How does an antibody hold on to a helical surface crowded with charges of both signs? The target, prefoldin subunit 1 from Debaryomycetaceae, mixes acidic and basic side chains with tyrosines and small hydrophobic patches. A binder must balance pairing those charges against the cost of stripping water from them.

Target: MNQEALQKVLVEMDNQLNKSRAELSMVSLQLDRVNTNLNVISSTRSRLNLLNKPDETVWQGIGKAFVAKTTESYIKELEEDEKEYKDTERSLKIKENYLNTTLEKTLDGMTKIIGEK

Starting antibody Fv: VH: EVKLEESGGGLVQPGGSMKLSCAASGFTFSDYFMNWVRQSPEKGLEWVAEIRSKKFGGAIYYAESVKERFTILRDDSKSSVYLQMNSLRAEDTGIYYCSRTRGPRGIVPSRALAVWGAGTTVTVSS VL: DIQMTQSPTSLSASVGETVTITCRTSENVFDKLTWYQQKQGKSPQVLVYNTDNLEDGVPSRFSGSGSGTQYSLKINSLQPEDFGTYYCQHTDDVPLTFGGGTKLEIK

The two are predicted to dock like this:
Amino acid sequence: MNQEALQKVLVEMDNQLNKSRAELSMVSLQLDRVNTNLNVISSTRSRLNLLNKPDETVWQGIGKAFVAKTTESYIKELEEDEKEYKDTERSLKIKENYLNTTLEKTLDGMTKIIGEK
Amino acid sequence: EVKLEESGGGLVQPGGSMKLSCAASGFTFSDYFMNWVRQSPEKGLEWVAEIRSKKFGGAIYYAESVKERFTILRDDSKSSVYLQMNSLRAEDTGIYYCSRTRGPRGIVPSRALAVWGAGTTVTVSS
Amino acid sequence: DIQMTQSPTSLSASVGETVTITCRTSENVFDKLTWYQQKQGKSPQVLVYNTDNLEDGVPSRFSGSGSGTQYSLKINSLQPEDFGTYYCQHTDDVPLTFGGGTKLEIK
């Protein structure tokens, strides 16, 4: 019985498991940040649409054309940002799936080595 | 108009030092990660260093080939990034570009290098 | 460091032809693969970022594809202005290594 060699392999697999979990944790934090920013973009666009309509009907000195132009420019920037965040979300989800698959394979390998049912 | 302008290149002897500057305009500089990339006929394009925005902790990363010899610095008040190069070698010869990452104003960085300056030439020769 | 292997190193083609340039990575880059075009005497410019997103102002005859460790840039119906050098770069995490380049010469 080669118990010492078996223990060494299990320690190495445990180290790989911990590395994959740490990377997955970082990816999860990045996905949370992306989701938070996408939600902020959605909320900001909603508020700008509401605010733009009331503010455009109230004249406080300067014509509404200046304010409407600023609002339009900001909405355009938010749309560009949304595209970038969605592209980032795509790549992070691919990485998440890769890391989850790596974790599953490592756990399955450890189970087979120790003979778990 | 988004612009990056490098300066400070020239001829330097092996073992010498040189400081490159990159002046940025047309965007909120402090929001963005900034990079140096160099180019030579032998190696093509080679990423050199990245300095992150203060919002992301200001972390600094170097290519292994320049680590401990080069220092990247940023000055947000001057909208500028710098590259201090020490112990220069012949293989450091090339055109040095300052570049800005693509990204939603530096919040979640896309590290595609969307904005480039025209470059400044560094020649390390005896 | 992620190794970036670009092929071919050089390519000659005629106006109107379709060409494909490939980039292999030593590790998965999770679709964060970016293509640059550099014309003689100019700085590089982004063509395609994150595998298949065309940069604004880039003609639709350019397209990117791939996943995992294999990526491609396709140029349909070559034009004289497409002459230059093309680089791939992984853009996931530092170090942000480049491929060796593909020089495209128009016959």
């Amino acid at each position: 019985m080669n118990q010492e060699a078996l223990q060494k392999v299990l320690v190495e697999m445990d180290n790989q498991l911990n590395k994959s979990r740490a990377e997955l944790s970082m990816v999860s934090l990045q996905l949370d940040r992306v989701n938070t920013n996408l939600n902020v973009i959605s909320s900001t666009r909603s508020r700008l649409n509401l605010l733009n309509k009331p503010d455009e009907t109230v004249w406080q000195g300067i014509g509404k054309a200046f304010v409407a132009k600023t609002t339009e420019s900001y909405i355009k920037e938010l749309e560009e940002d949304e595209k970038e965040y969605k592209d980032t979300e795509r790549s992070l989800k691919i990485k998440e799936n890769y890391l989850n698959t790596t974790l599953e394979k490592t756990l399955d390998g450890m189970t087979k080595i120790i003979g778990e049912k | 108009e988004v612009k990056l302008e490098e300066s400070g290149g020239g001829l330097v002897q092996p073992g010498g030092s040189m400081k490159l500057s990159c002046a940025a305009s047309g965007f909120t500089f402090s929001d963005y990660f900034m990079n140096w990339v160099r180019q030579s006929p032998e190696k093509g394009l080679e990423w050199v260093a990245e300095i992150r925005s203060k919002k992301f902790g200001g972390a600094i990363y170097y290519a292994e080939s320049v680590k401990e010899r080069f220092t990247i610095l940023r000055d947000d008040s001057k909208s500028s990034v710098y590259l201090q190069m020490n112990s220069l070698r012949a293989e450091d010869t090339g055109i040095y570009y300052c570049s800005r990452t693509r990204g939603p104003r530096g919040i979640v960085p896309s590290r595609a290098l969307a904005v480039w300056g025209a470059g400044t030439t560094v020649t390390v020769s005896s | 460091d992620i190794q970036m292997t670009q092929s071919p190193t050089s390519l000659s083609a005629s106006v109107g032809e379709t060409v494909t340039i490939t980039c292999r990575t030593s590790e998965n880059v999770f679709d964060k693969l970016t293509w640059y075009q550099q014309k003689q005497g100019k700085s590089p410019q982004v063509l395609v970022y994150n595998t298949d997103n065309l940069e604004d102002g880039v003609p639709s005859r350019f397209s990117g594809s791939g996943s995992g460790t294999q990526y491609s840039l396709k140029i349909n119906s070559l034009q004289p202005e497409d002459f230059g050098t093309y680089y791939c770069q992984h853009t996931d995490d530092v170090p942000l290594t480049f491929g060796g380049g593909t020089k495209l010469e128009i016959k």

H: and L: mark the binder's heavy and light chains, each numbered sequentially, and unprefixed residues belong to the target. Each design modifies the template, the best sequence so far. All structures and binding effects here are model predictions, and experiments might disagree.

## Design 1

H:F56 in CDR-H2 has no steady target contact, L:K32 in CDR-L1 rests against S91, and L:T51 in CDR-L2 grazes R90. Do H:F56→D, L:K32→Y and L:T51→D together reduce affinity?

Prediction: Yes, affinity seems to fall sharply. The complex cannot be placed reliably, so there are no new contacts to interpret and no single substitution to blame.

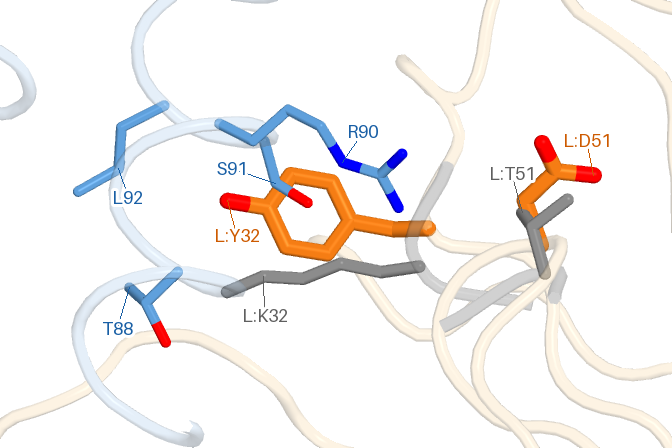
L:K32→Y and L:T51→D near T88, R90, S91 and L92, with old side chains gray, new ones orange and target residues blue. These views use one predicted model apiece and draw its polar contacts as dashes; the text goes by what most predictions agree on, which may be fewer bonds.

## Design 2

L:F30 in CDR-L1 lies against I94, K95 and Y98, while L:T51 brushes R90 and L:D52 forms a salt bridge with it. Is combining L:F30→W, L:T51→Y and L:D52→Y a gain, a loss or neutral for binding?

Prediction: A large loss, with no dependable binding arrangement. Added bulk or the removal of R90's acidic partner could be responsible.

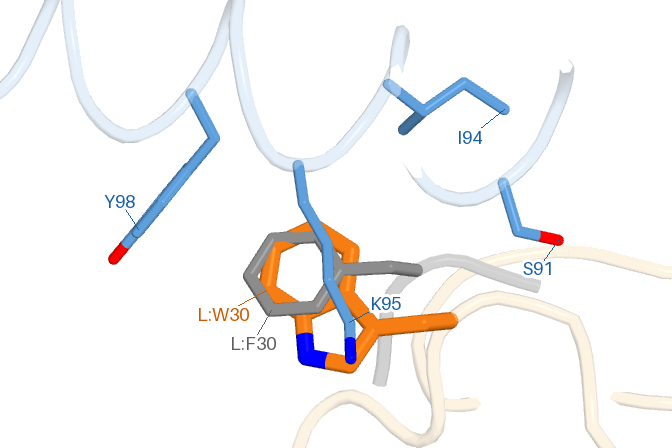
L:F30→W beside S91, I94, K95 and Y98.

## Design 3

H:V108 in CDR-H3 skims Y85 and T88. L:D31 in CDR-L1 pairs with R90 and touches I94, and framework residue L:Y49 hydrogen-bonds to K83. Do H:V108→G, L:D31→P and L:Y49→L improve or worsen binding?

Prediction: They worsen it greatly, leaving the docking uncertain. Polar partners disappear, and glycine and proline may both disturb the loops, but these effects cannot be separated.

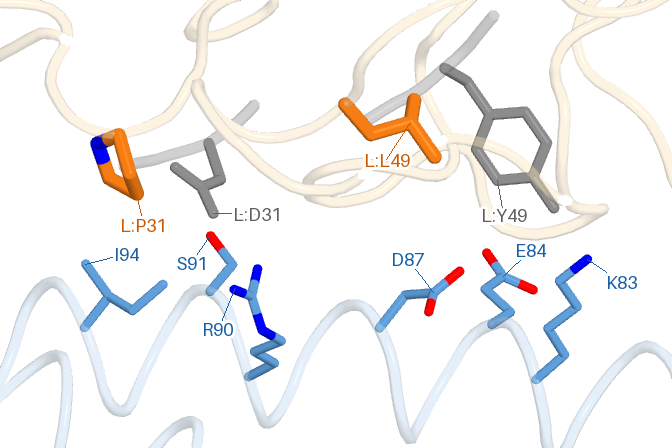
L:D31→P and L:Y49→L with K83, E84, D87, R90, S91 and I94.

## Design 4

In CDR-H3, H:P104 sits against D81, E84 and Y85, H:G106 has no consistent contact, and H:V108 only just reaches Y85 and T88. How does binding shift, if at all, with H:P104→G, H:G106→S and H:V108→F?

Prediction: It shifts upward, and this becomes the template. H:G104 merely grazes E84, but H:S106 hydrogen-bonds to E84 and nestles against it and Y85. H:F108 covers Q30, V34 and T88.

Nearby, H:R105 gains a salt bridge with E80 and H:I107 reaches R33. H:R102 gives up both its bridge to E84 and its proximity to the like-charged K83. The loop seems to settle into a better fit, though the credit belongs to the substitutions as a set.

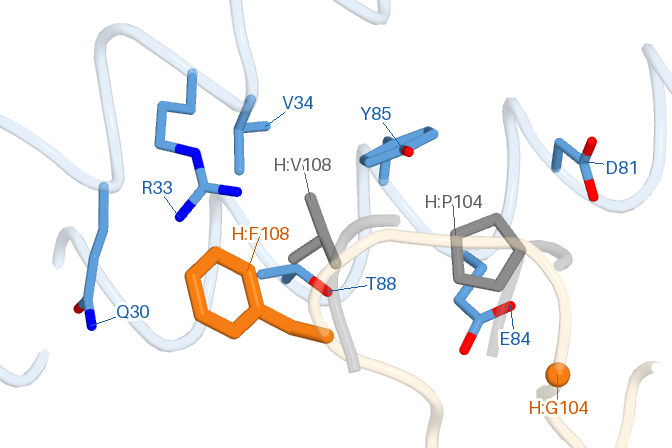
H:V108→F and H:P104→G among Q30, R33, V34, D81, E84, Y85 and T88.

## Design 5

H:G104 lightly touches E84, as L:Y49 now does K83 and D87. L:F30 lies across I94, K95 and Y98, with a backbone hydrogen bond to S91. Do H:G104→P, L:F30→G and L:Y49→F enhance binding?

Prediction: No, they reduce it severely, and no trustworthy complex emerges. Losing the L:F30 ring is a plausible cause, although the restored proline or missing tyrosine hydroxyl may contribute.

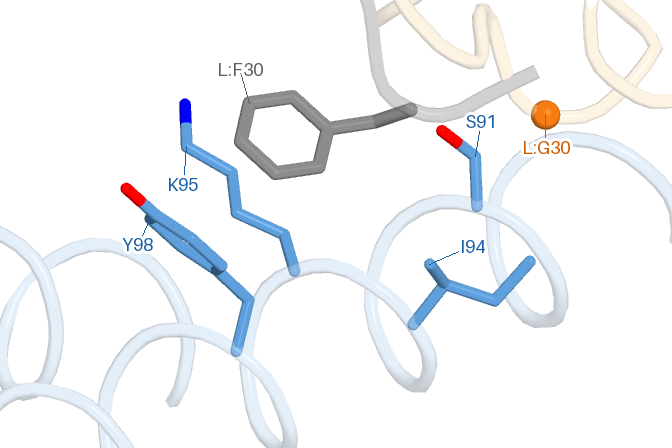
L:F30→G beside S91, I94, K95 and Y98.

## Design 6

H:G103 in CDR-H3 makes only glancing contact with E84. Does H:G103→P impair binding?

Prediction: No, binding is left about intact, and the template stays. Proline touches E84 just as lightly. Small additions elsewhere, including a hydrogen bond from H:R105 to the E77 backbone, bring no clear benefit. The loop apparently tolerates a stiffer residue here.

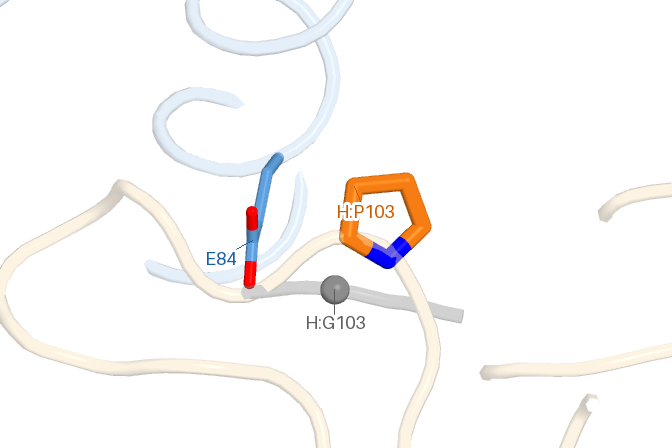
H:G103→P next to E84.

## Design 7

L:K32 leans on S91. Does L:K32→N reduce affinity?

Prediction: Yes, affinity seems to decrease, even though asparagine hydrogen-bonds to S91. Contacts also change in CDR-H3: H:R105 trades its E80 bridge for one with E77, H:F108 leaves V34, and the backbone bond to E84 passes from H:S110 to H:G104. The long lysine may help position the neighbouring loop.

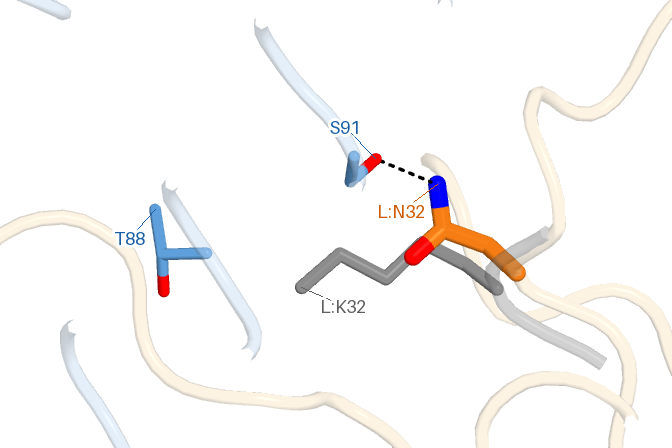
L:K32→N near T88 and S91.

## Design 8

L:D92 in CDR-L3 initially pairs with K95 but has no stable contact in the template. Is L:D92→Y a gain, a loss or neutral?

Prediction: Neutral, so it is not kept. Tyrosine hydrogen-bonds to K95 while L:K32 loses its contact with S91, and the changes may cancel.

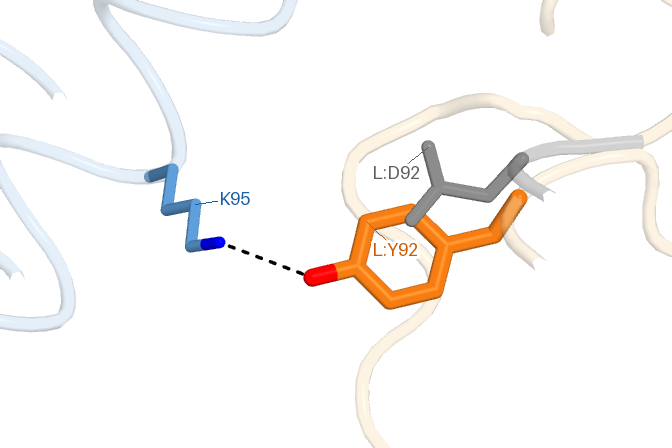
L:D92→Y next to K95.

## Design 9

L:D31 forms a salt bridge with R90 and rests against I94. Does L:D31→L improve or worsen binding?

Prediction: It improves binding, and this becomes the template. Leucine fits against both R90 and I94, while L:N50 gains a backbone hydrogen bond to R90 and L:N53 bonds to K83. Isoleucine and the carbon stem of arginine probably suit a greasy neighbour better than a carboxylate, especially since L:D52 still pairs with R90's charge.

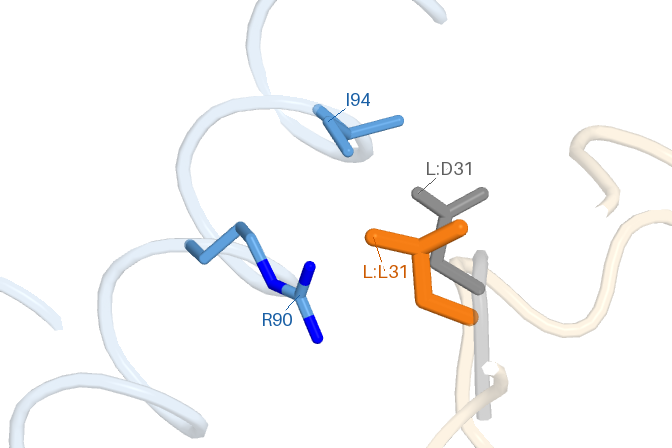
L:D31→L beside R90 and I94.

## Design 10

H:R105 in CDR-H3 runs along E77 and D81 and forms salt bridges with E80 and D81. How does binding shift with H:R105→G?

Prediction: It shifts downward, and the template stays. Glycine only brushes Y85, and H:S106 fits less closely against E84. The acidic cluster loses a long, positively charged partner, which likely explains the decline.

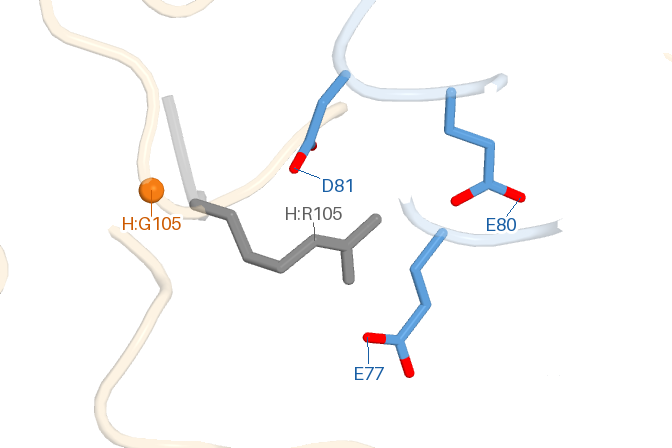
H:R105→G with E77, E80 and D81.

## Design 11

H:F108 spans Q30, V34 and T88. Does H:F108→L enhance binding?

Prediction: No, binding is essentially unaltered, and phenylalanine stays. Leucine keeps Q30 and T88 but misses V34, while L:Y49 gains a hydrogen bond to K83. An aromatic ring seems optional on this patch.

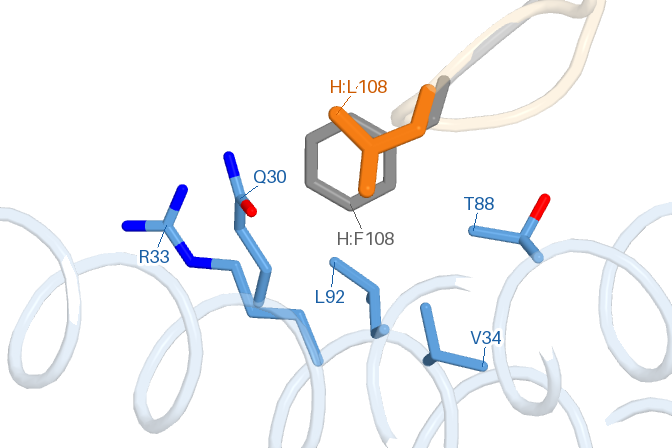
H:F108→L among Q30, R33, V34, T88 and L92.

## Design 12

H:S106 hydrogen-bonds to E84 and touches Y85, H:F108 covers Q30, V34 and T88, and L:D52 pairs with R90. Do H:S106→A, H:F108→A and L:D52→F impair binding?

Prediction: Yes, binding is badly impaired. H:A106 still meets E84 and Y85 but lacks the hydrogen bond, H:A108 scarcely reaches E84 and T88, and L:F52 lies against R90 without balancing its charge. L:N50 and L:N53 lose their bonds to R90 and K83, respectively, and H:R102 again approaches K83. Several losses probably add up, in unknown proportions.

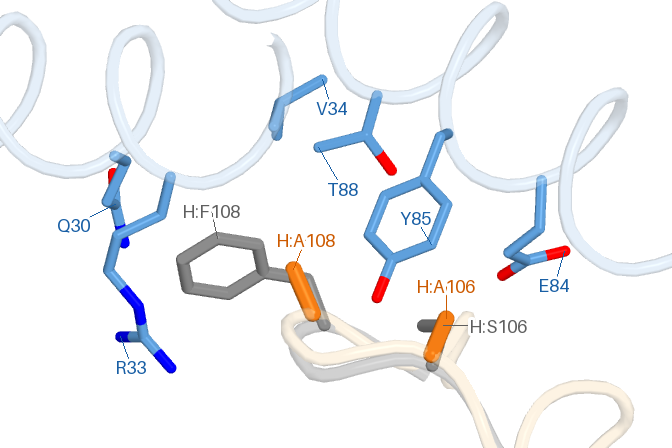
H:F108→A and H:S106→A with Q30, R33, V34, E84, Y85 and T88.

## Design 13

H:I107 in CDR-H3 touches R33 and Y85, with a backbone hydrogen bond to the latter. Does H:I107→D reduce affinity?

Prediction: No, affinity seems steady, and isoleucine stays. Aspartate forms a salt bridge with R33 but gives up Y85, and H:S106 loses its snug fit against E84 and Y85. The new charge pair may roughly repay the lost packing.

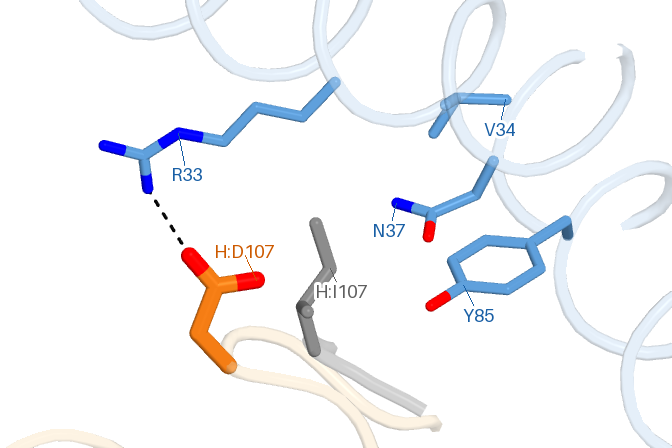
H:I107→D near R33, V34, N37 and Y85.

## Design 14

L:D52 in CDR-L2 supplies the salt bridge to R90. Is L:D52→Y alone a gain, a loss or neutral?

Prediction: A loss, so it is not kept. Tyrosine finds no lasting contact. The bonds from L:N50 to R90 and from L:N53 to K83 disappear, although L:Y49 picks up K83. Aspartate seems to hold this loop in place, consistent with the poorer results of designs 2 and 12, which also replace it.

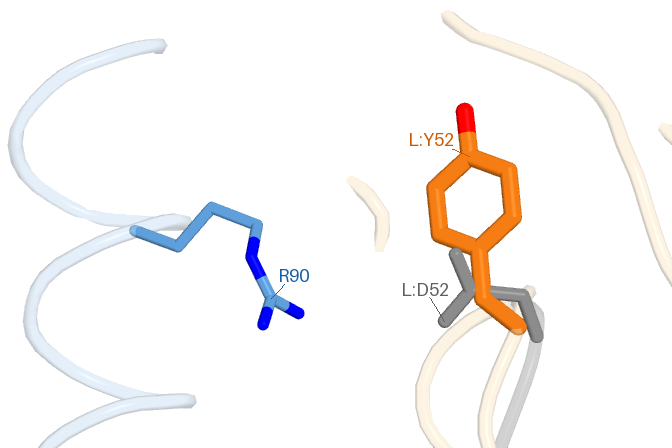
L:D52→Y next to R90.

## Design 15

The H:F108 ring rests on Q30, V34 and T88. Does H:F108→M improve or worsen binding?

Prediction: Neither; it looks neutral, and the template stays. Methionine keeps Q30 and T88 and exchanges V34 for the target's L92, while L:Y49 bonds to K83. As with leucine, a sizeable hydrophobic side chain appears sufficient.

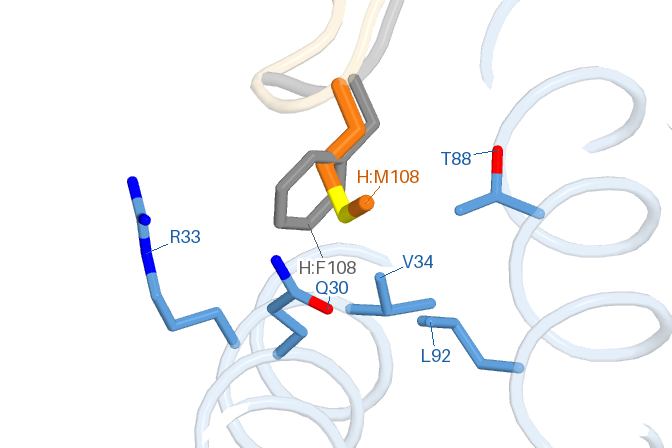
H:F108→M among Q30, R33, V34, T88 and L92.

## What this target wants

The best overall is design 9, which carries H:P104→G, H:G106→S, H:V108→F and L:D31→L. It is predicted to bind far better than the starting antibody, with a confidently modelled interface.

Final sequence: VH: EVKLEESGGGLVQPGGSMKLSCAASGFTFSDYFMNWVRQSPEKGLEWVAEIRSKKFGGAIYYAESVKERFTILRDDSKSSVYLQMNSLRAEDTGIYYCSRTRGGRSIFPSRALAVWGAGTTVTVSS VL: DIQMTQSPTSLSASVGETVTITCRTSENVFLKLTWYQQKQGKSPQVLVYNTDNLEDGVPSRFSGSGSGTQYSLKINSLQPEDFGTYYCQHTDDVPLTFGGGTKLEIK

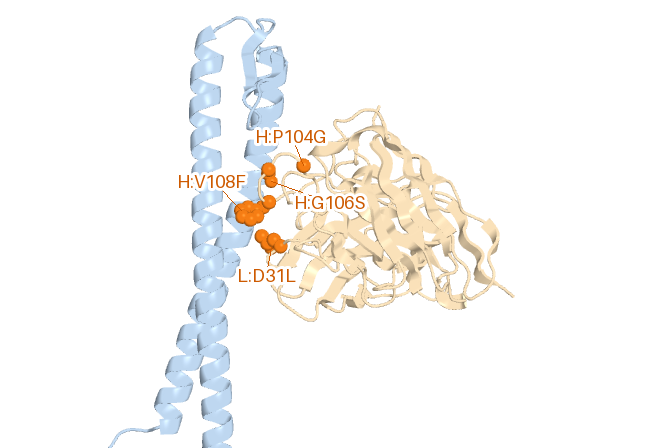
The whole final complex, with the target pale blue, the binder pale orange and side chains that differ from the start as orange spheres.

In CDR-H3, the predictions favor arginine at H:105 for the acidic cluster around E80 and D81, and a large hydrophobic residue at H:108, where phenylalanine, leucine and methionine perform alike. H:G104 and the hydrogen-bonding H:S106 belong to the favored loop, though neither is tested alone. H:107 accepts either isoleucine for packing or aspartate for pairing with R33.

On the light chain, they favor leucine at L:31 against R90 and I94, aspartate at L:52 for R90's charge, and lysine over asparagine at L:32. L:F30 covers I94, K95 and Y98 and looks worth keeping, although it is only ever changed alongside other residues.

The predictions argue against removing the charge pairs at H:105 and L:52, or giving up several contacts at once. An extra hydrogen bond or salt bridge does not guarantee a predicted gain. This surface appears to reward well-placed charges with hydrophobic packing beside them.